Editing an antibody Fv against a putative Se/S carrier domain

The target is a putative Se/S carrier protein-like domain-containing protein from Candidatus Colimorpha enterica, and the sequence here may be just one domain of it.

Target: MANCLITFRSATYSMKARLALSRAGIAAREVKPDAEYTGRGCTHGLRIDCRMRRNAETILRDGGIPYSAVVGS

Starting Fv: VH: EVQLQQSGTVLARPGASVKMSCKASGYNFTDYLMHWVKQRPGQGLEWIGTILPKEGEASYNQKFKGKAKLTAVTSASTAYMEVSSLTNEDSAVYYCTRLHGFGSDYLDYWGQGTSVTVSS VL: DVLMTQTPLSLPVSLGDQASISCRSSQSLLYRNGQNYLEWYLQKPGQSPKLLIYKGSNRQSGVPDRFSGSGSGTDFTLKISRVEAEDLGVYYCFQDYSDDTFGGGTKLEIK

Computed backbone of the complex, before any changes:
Amino acid sequence: MANCLITFRSATYSMKARLALSRAGIAAREVKPDAEYTGRGCTHGLRIDCRMRRNAETILRDGGIPYSAVVGS
Amino acid sequence: EVQLQQSGTVLARPGASVKMSCKASGYNFTDYLMHWVKQRPGQGLEWIGTILPKEGEASYNQKFKGKAKLTAVTSASTAYMEVSSLTNEDSAVYYCTRLHGFGSDYLDYWGQGTSVTVSS
Amino acid sequence: DVLMTQTPLSLPVSLGDQASISCRSSQSLLYRNGQNYLEWYLQKPGQSPKLLIYKGSNRQSGVPDRFSGSGSGTDFTLKISRVEAEDLGVYYCFQDYSDDTFGGGTKLEIK
């Protein structure tokens, strides 16, 4: 329930994102996204606590790390 | 100064394996991803794979899965690539290169290259 | 799987000429932050590649201002306003929007 998915088009941005989130104290677990929810070529994902969603998006945006979507609530 | 120092030229026989090194200095080795790139004589650049040294996690171009293996020893600030089951197609210069930090994946520092020649 | 197409494959020039190299991607490299995820590298003879331009148009430190990058989305151009002997080599575009890929290269050579 408190489980959000951040999706990426590449492994390198998923790996960079996990590193950046870890430095900020946000735990992220690497997962393979369900193709139904991610759709179009998003083959990498990170699971985070949804309570950290806004902070995670800010970190990725400020760091210039491209991501596709954040799914869940 | 950021430097990536690669191991020396390798002459190898078909069917053997080669393990080459890339020693990093001038920055925190575990803070950056590293690409390995292949260049056959007279040809362009081809991405092999990427390693995150902090956790030893690697991701590969599908073309190189099973052919290349990426590892890192963080205490030595050194990344390694092993290329197995060598054929003439593996004769190339291999580069290590550092991905830029938190931003895009542009490659800001490159090693000098390791030349591998596979001859029968 | 982003396909990167460079033209021309070979570009013979005289010193002092303007040179123009094209790179086209099979999908847009423009991310919603307004930046294009495209780079240009130069590989001089016998050397490793070196970064020239990042994010479409930004010159890397130490790169002369005769080099400029332009374009957006799927079409990008590298221009050299006055070619010097030190500019000889192979130029590669590189996309880092999706899984990273290089263009096929353009060889700049003196005729």

The site centres on a helix running from Ala11 to Arg23, flanked by the Arg9 loop and the stretch from Arg61 to Tyr67. Target residues carry no prefix, while H: and L: mark the binder's heavy and light chains, each numbered sequentially. Every structure and effect described here is a model's prediction, plausible but never checked by experiment. Each variant is compared with the baseline, the best design so far, which changes only when a variant beats it.

The first variant has phenylalanine in place of H:Leu33, tyrosine in place of H:Phe102 and aspartate in place of L:Ser98. Predicted affinity falls sharply. H:Leu33, in CDR-H1, rests on Thr12, Met15 and Lys16, and the ring gives up Thr12. H:Tyr102 adds Leu19 and Ile65 to its contacts and L:Asp98 meets Arg9, but H:Asp31 stops packing on Arg23. The larger side chains may shift the fit along the helix.

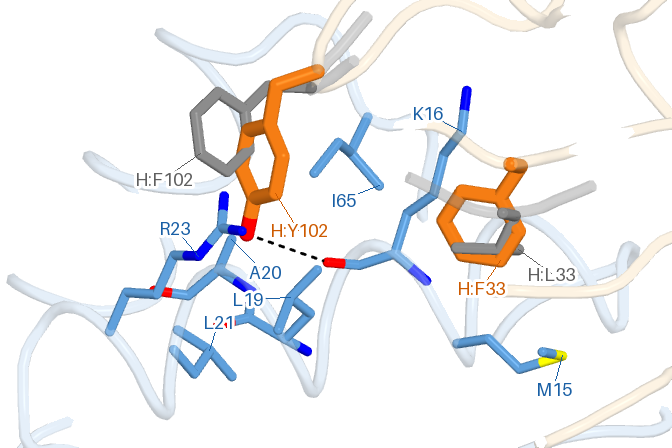
Tyrosine in place of H:Phe102 and phenylalanine in place of H:Leu33 near Met15, Lys16, Leu19 and Arg23, with old side chains gray, new ones orange and target residues blue. Only one of the repeated predictions is pictured each time, with dashes for its possible hydrogen bonds; only those that persist from model to model count as bonds in the text.

With aspartate in place of H:Gly101 and leucine in place of H:Phe102, computed binding is essentially unchanged. H:Asp101 keeps the backbone hydrogen bond to Lys16, which needs no particular side chain. H:Leu102 holds Ala20 and trades Arg23 for Lys16 and Ile65, apparently an even exchange for this part of CDR-H3.

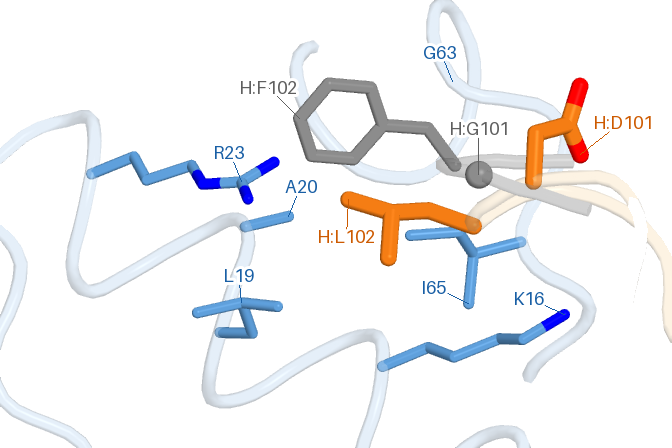
Leucine in place of H:Phe102 and aspartate in place of H:Gly101, with Lys16, Ala20, Arg23 and Ile65.

Glutamine in place of H:Leu33 and tyrosine in place of L:Asp96 make a far poorer predicted binder. The model cannot place this Fv reliably, so there are no new contacts to read. An amide may suit the greasy surface around Met15 badly, or a ring may crowd Tyr13, which hydrogen-bonds to the L:Asp96 backbone.

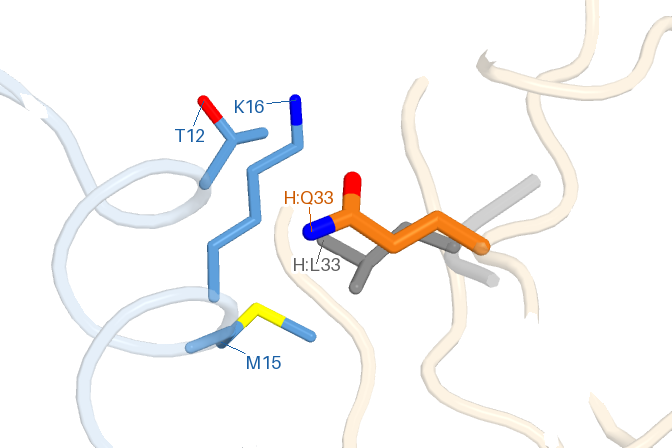
Glutamine in place of H:Leu33, overlaid on the baseline pose beside Thr12, Met15 and Lys16.

Leucine in place of L:Arg32, with glutamate in place of L:Tyr37, is strongly disfavored by the calculation. CDR-L1 loses the arginine's hydrogen bonds to the Tyr67 and Ser68 backbone, along with the tyrosine's bond to Gly64 and its packing on Pro66. L:Glu37 bonds to Tyr13 instead, but a carboxylate is probably a poor substitute for a ring against proline.

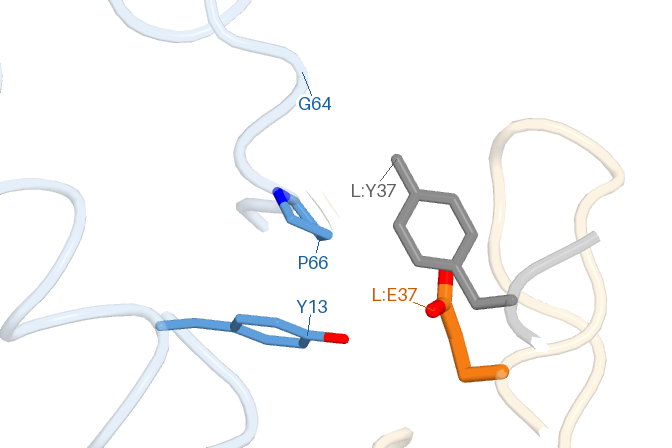
Glutamate in place of L:Tyr37, with Tyr13, Gly64 and Pro66.

Next come glycine in place of H:His100, aspartate in place of L:Tyr31 and phenylalanine in place of L:Tyr37. Predicted affinity stays about level. H:Gly100 retains the backbone bond to Lys16. L:Phe37 cannot bond to Gly64 but packs on both Tyr13 and Pro66, suggesting that the ring matters more than the hydroxyl. L:Asp31 only grazes Pro66 and loses the bond to Tyr67, a loss that is either cheap or offset here.

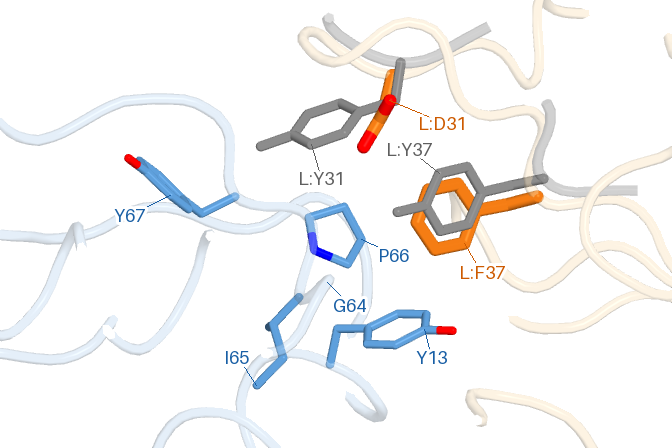
Phenylalanine in place of L:Tyr37 and aspartate in place of L:Tyr31, with Tyr13, Gly64, Pro66 and Tyr67.

Computed binding goes down steeply with glutamine in place of L:Tyr31 and isoleucine in place of L:Tyr97. L:Gln31 all but leaves Pro66, and L:Ile97 in CDR-L3 no longer packs on Arg9, although L:Gln27 gains a hydrogen bond to it. Since L:Tyr31 was just removed without net cost, suspicion falls on L:Tyr97 or on losing both rings together.

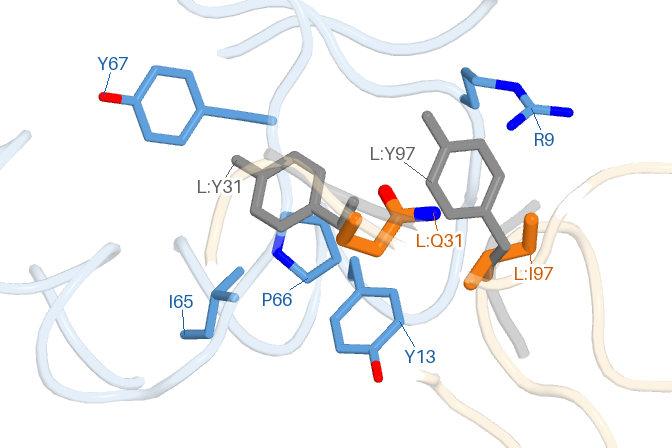
Glutamine in place of L:Tyr31 and isoleucine in place of L:Tyr97, with Arg9, Pro66 and Tyr67.

Another variant has tryptophan in place of H:Phe102, tyrosine in place of H:Gly103 and valine in place of L:Tyr37. Predicted affinity decreases. The tryptophan leaves Ala20 and Arg23, while H:Tyr103 packs on Asp62 but forfeits glycine's backbone bonds to Lys16 and Gly63. The added bulk may reshape CDR-H3. Meanwhile L:Val37 reaches Tyr13 but not Gly64 or Pro66.

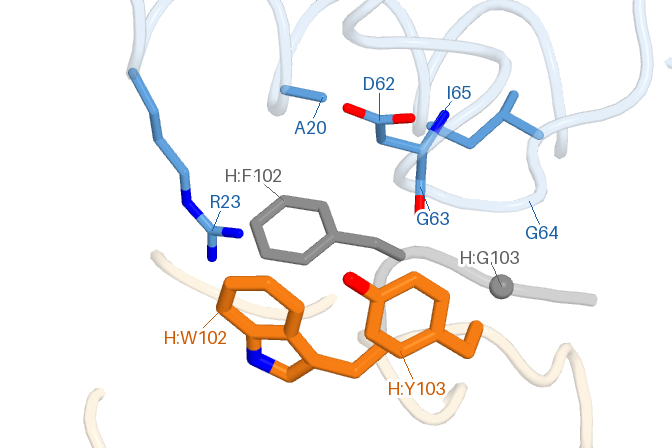
Tryptophan in place of H:Phe102 and tyrosine in place of H:Gly103, with Ala20, Arg23, Asp62 and Gly63.

With phenylalanine in place of H:Leu99, tyrosine in place of L:Asn33 and glutamate in place of L:Asp99, predicted affinity rises. H:Phe99 adds Tyr13 to its packing on Thr12 and Lys16, and L:Tyr33 lies against Arg61, where the asparagine had no lasting contact. L:Glu99 turns a glancing approach into a backbone pairing with Arg9 and hydrogen bonds to Thr43 and His44. Each edit widens the footprint, so none can take sole credit, and all three enter the baseline.

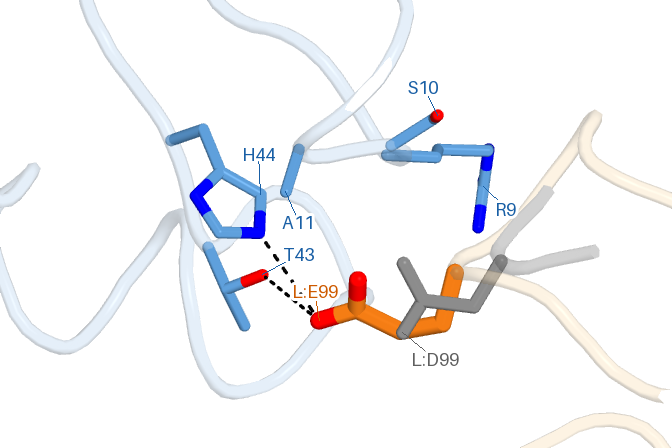
Glutamate in place of L:Asp99, with Arg9, Thr43 and His44.

Methionine in place of H:Leu33 and lysine in place of L:Tyr31 give a much poorer predicted binder. The methionine keeps Thr12 and Met15 and reaches Lys16, so its contacts show no obvious fault. L:Lys31 abandons Pro66 and Tyr67, and H:Phe102 slips off Arg23. Extra positive charge may be unwelcome on this basic face.

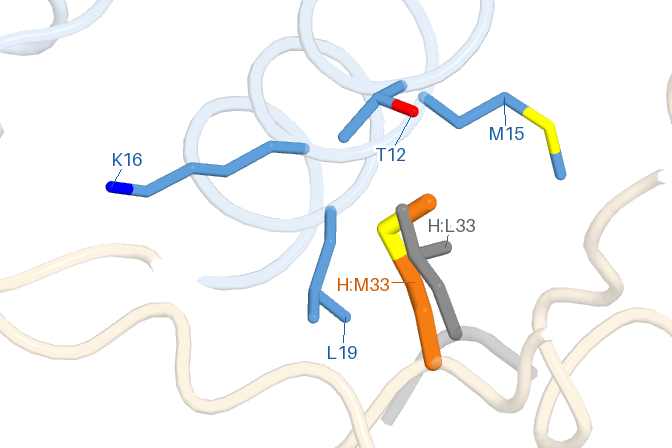
Methionine in place of H:Leu33, with Thr12, Met15, Lys16 and Leu19.

The calculation heavily disfavors lysine in place of H:Leu33 combined with glutamate in place of L:Asp100. No dependable pose emerges. The lysine would bring a charge to the packing around Met15, close to Lys16, and the longer acid might disturb the hydrogen bond L:Asp100 makes to Thr12.

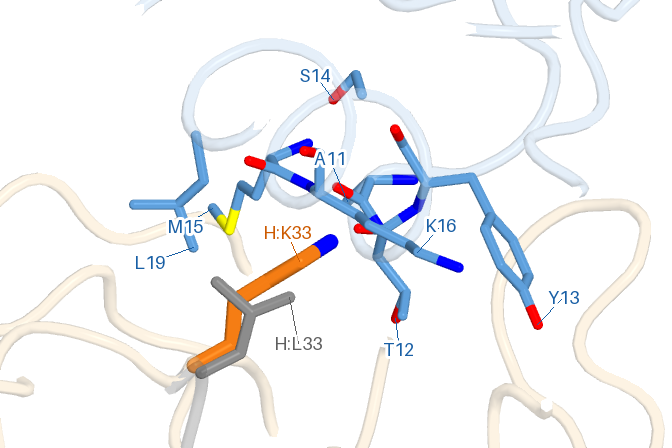
Lysine in place of H:Leu33, superimposed on the baseline pose near Thr12, Met15 and Lys16.

With isoleucine in place of H:Leu33 and lysine in place of L:Arg32, computed binding goes up. H:Ile33 leaves Thr12 and packs on Met15, Lys16 and Leu19. L:Lys32 loses the hydrogen bond to Tyr67, and the salt bridge from H:Asp31 to Arg23 also goes, so neither seems essential. A snugger fit of the branched side chain on the helix is a plausible explanation, though it is not tested alone. Both edits join the baseline.

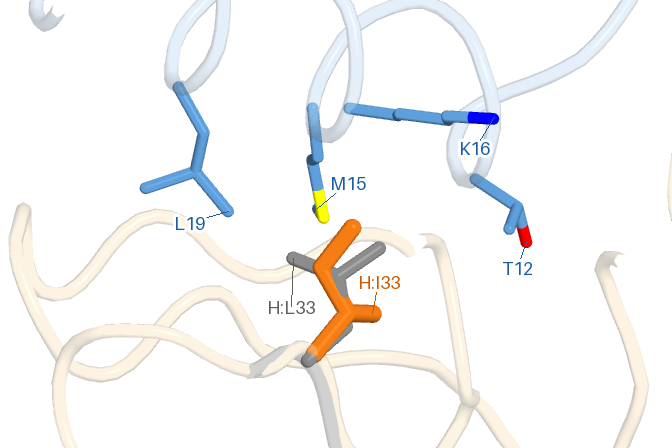
Isoleucine in place of H:Leu33, with Thr12, Met15, Lys16 and Leu19.

In CDR-H2, aspartate in place of H:Glu57 and leucine in place of H:Ser59 are disfavored by the calculation. The shorter acid keeps the Arg18 salt bridge and stays near the like charge of Glu30, but stops packing on Met15 and Glu30. H:Leu59 takes over that surface and adds Ala11, while H:Lys54 comes off Leu19. These trades do not clearly explain the decline.

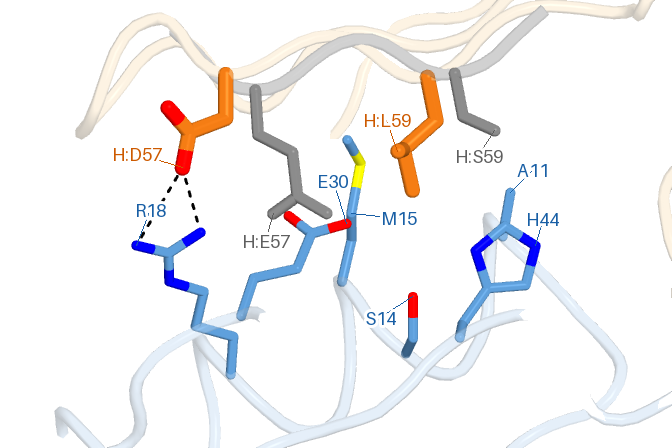
Aspartate in place of H:Glu57 and leucine in place of H:Ser59, with Ala11, Met15, Arg18 and Glu30.

Asparagine in place of H:Asp105, with aspartate in place of both L:Tyr31 and L:Tyr33, makes predicted affinity fall a long way. H:Asn105 hydrogen-bonds to Tyr13, Lys16 and the Gly64 backbone, but being neutral it cannot keep the Lys16 salt bridge. The short acids scarcely reach Pro66 and Arg61. As L:Asp31 was tolerated earlier, the lost bridge and the lost ring on Arg61 are the likelier causes.

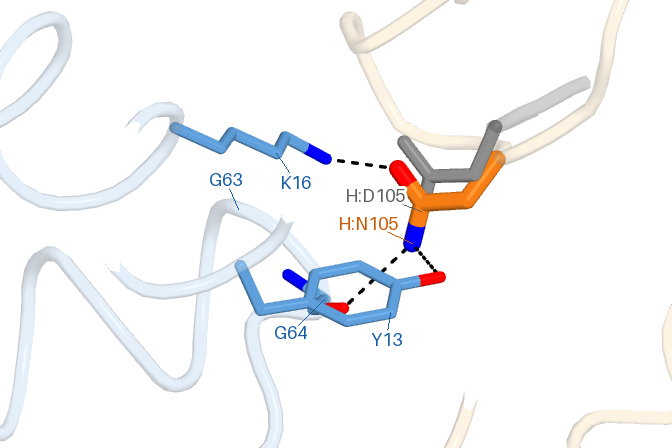
Asparagine in place of H:Asp105, with Tyr13, Lys16, Gly63 and Gly64.

The next variant carries asparagine in place of H:Ile33 and tyrosine in place of both H:Phe102 and L:Glu99. It is a far poorer predicted binder, with no trustworthy pose. A polar side chain at H:33 again accompanies an unresolved complex, but the edits also put at risk the packing on Arg23 and the bonds to Arg9 and Thr43.

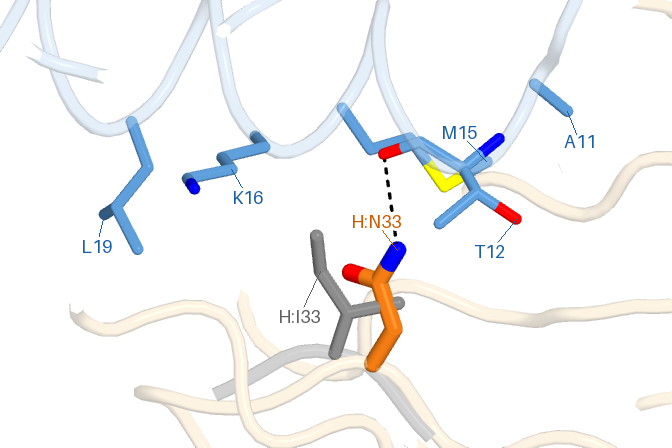
Asparagine in place of H:Ile33, with Met15, Lys16 and Leu19.

Computed binding goes down markedly with glutamine in place of H:Leu52, threonine in place of H:Ser59 and tyrosine in place of H:Asp105. H:Gln52 keeps Met15 but loses Arg18 and Leu19, and H:Ile33 and H:Lys54 leave Leu19 too. H:Thr59 packs on Ala11 and Met15, and H:Tyr105 spreads over Tyr13, Lys16 and Gly63 to Ile65. The new packing apparently cannot repay uncovering Leu19 and breaking the Lys16 salt bridge.

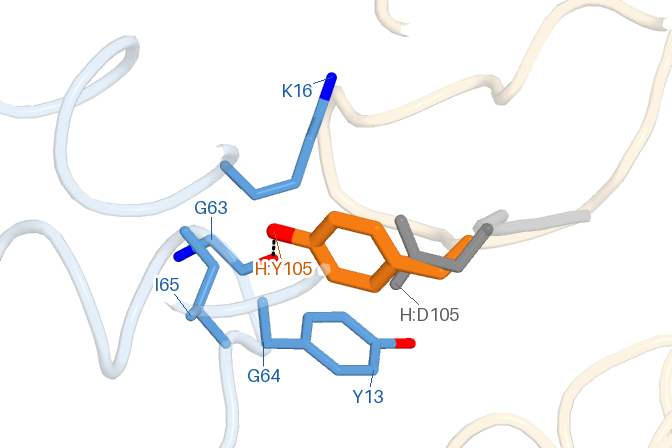
Tyrosine in place of H:Asp105, with Tyr13, Lys16, Gly63, Gly64 and Ile65.

With leucine in place of H:Phe99 and tryptophan in place of L:Tyr97, predicted affinity decreases greatly. The restored leucine packs on Lys16 rather than Thr12 and Tyr13. The tryptophan lies on Arg9 instead of Pro66, where the tyrosine sits in this baseline, and H:Gly101 loses its bond to Lys16. This fits a useful role for H:Phe99, though the tryptophan may share the blame.

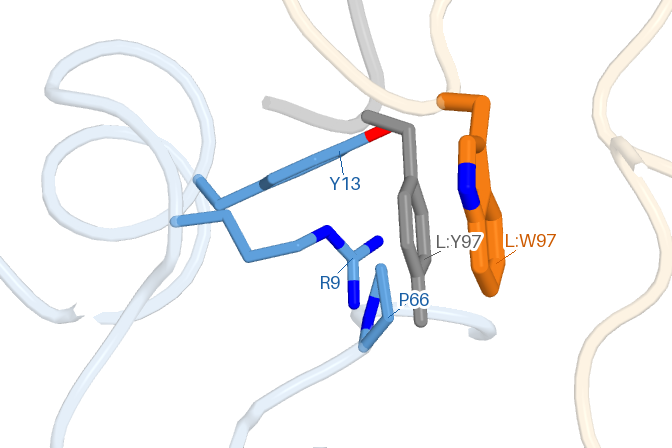
Tryptophan in place of L:Tyr97, with Arg9, Tyr13 and Pro66.

Glycine in place of H:Leu52 and tryptophan in place of L:Tyr37 yield a poorer predicted binder. Glycine has no side chain to cover Met15, Arg18 and Leu19. L:Trp37 preserves the packing on Tyr13 and Pro66 without the Gly64 bond, much as phenylalanine did, which points toward the missing leucine. However, L:Tyr33 also leaves Arg61, so the larger ring may have its own cost.

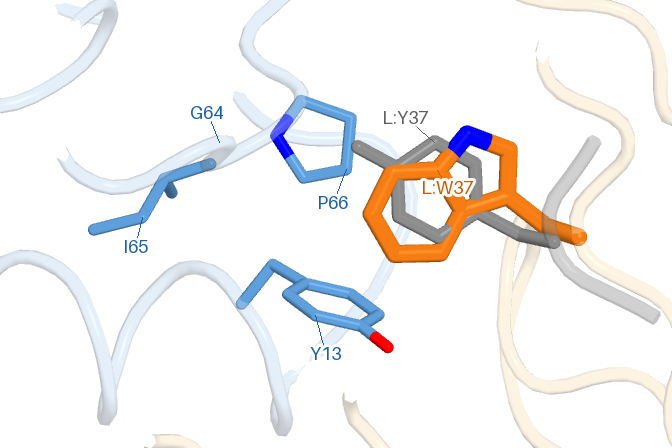
Tryptophan in place of L:Tyr37, with Tyr13, Gly64 and Pro66.

Alanine in place of L:Ser98 and aspartate in place of L:Glu99 leave computed binding about where it was. Alanine packs on Arg9 as serine did. The aspartate keeps the backbone pairing with Arg9 and exchanges Thr43 for His44 and the Ala11 backbone, so either acid seems to serve in this setting.

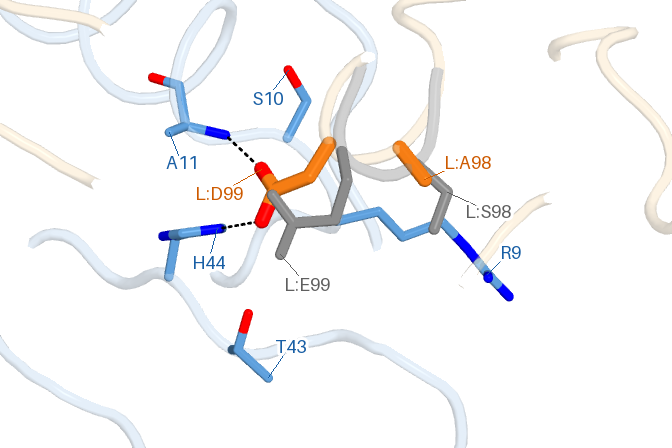
Aspartate in place of L:Glu99 and alanine in place of L:Ser98, with Arg9, Ala11, Thr43 and His44.

The best design overall carries H:Ile33, H:Phe99, L:Lys32, L:Tyr33 and L:Glu99. It is a far better predicted binder than the start, and its interface is modelled with confidence.

Final Fv: VH: EVQLQQSGTVLARPGASVKMSCKASGYNFTDYIMHWVKQRPGQGLEWIGTILPKEGEASYNQKFKGKAKLTAVTSASTAYMEVSSLTNEDSAVYYCTRFHGFGSDYLDYWGQGTSVTVSS VL: DVLMTQTPLSLPVSLGDQASISCRSSQSLLYKYGQNYLEWYLQKPGQSPKLLIYKGSNRQSGVPDRFSGSGSGTDFTLKISRVEAEDLGVYYCFQDYSEDTFGGGTKLEIK

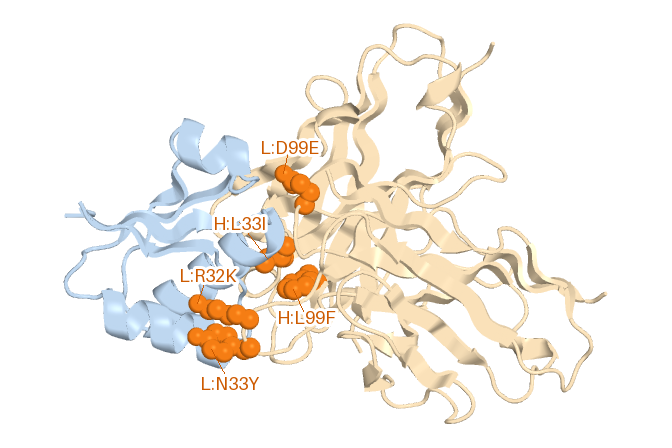
The final complex, with the target pale blue, the binder pale orange and side chains that differ from the start as orange spheres.

Since edits always came in groups, the lessons for single positions are inferences. The predictions favor branched hydrophobic side chains over Met15 and Leu19, supplied by H:Ile33 and H:Leu52, and phenylalanine at H:99 against Thr12 and Tyr13. Around that core they favor acids facing the helix's basic residues: H:Asp105 for Lys16, and H:Glu55 and H:Glu57 for Arg18. On the light chain they favor rings, with tyrosine or phenylalanine at L:37 on Tyr13 and Pro66, L:Tyr97 on Pro66 and L:Tyr33 on Arg61, plus either acid at L:99 beside Arg9. There appears to be some freedom at H:100 and H:101, where the backbone does the bonding. The changes to avoid, on these calculations, are polar, charged, aromatic or long flexible side chains at H:33, added bulk at H:102 and H:103, loss of the charge at H:105, and stripping several light-chain tyrosines at once.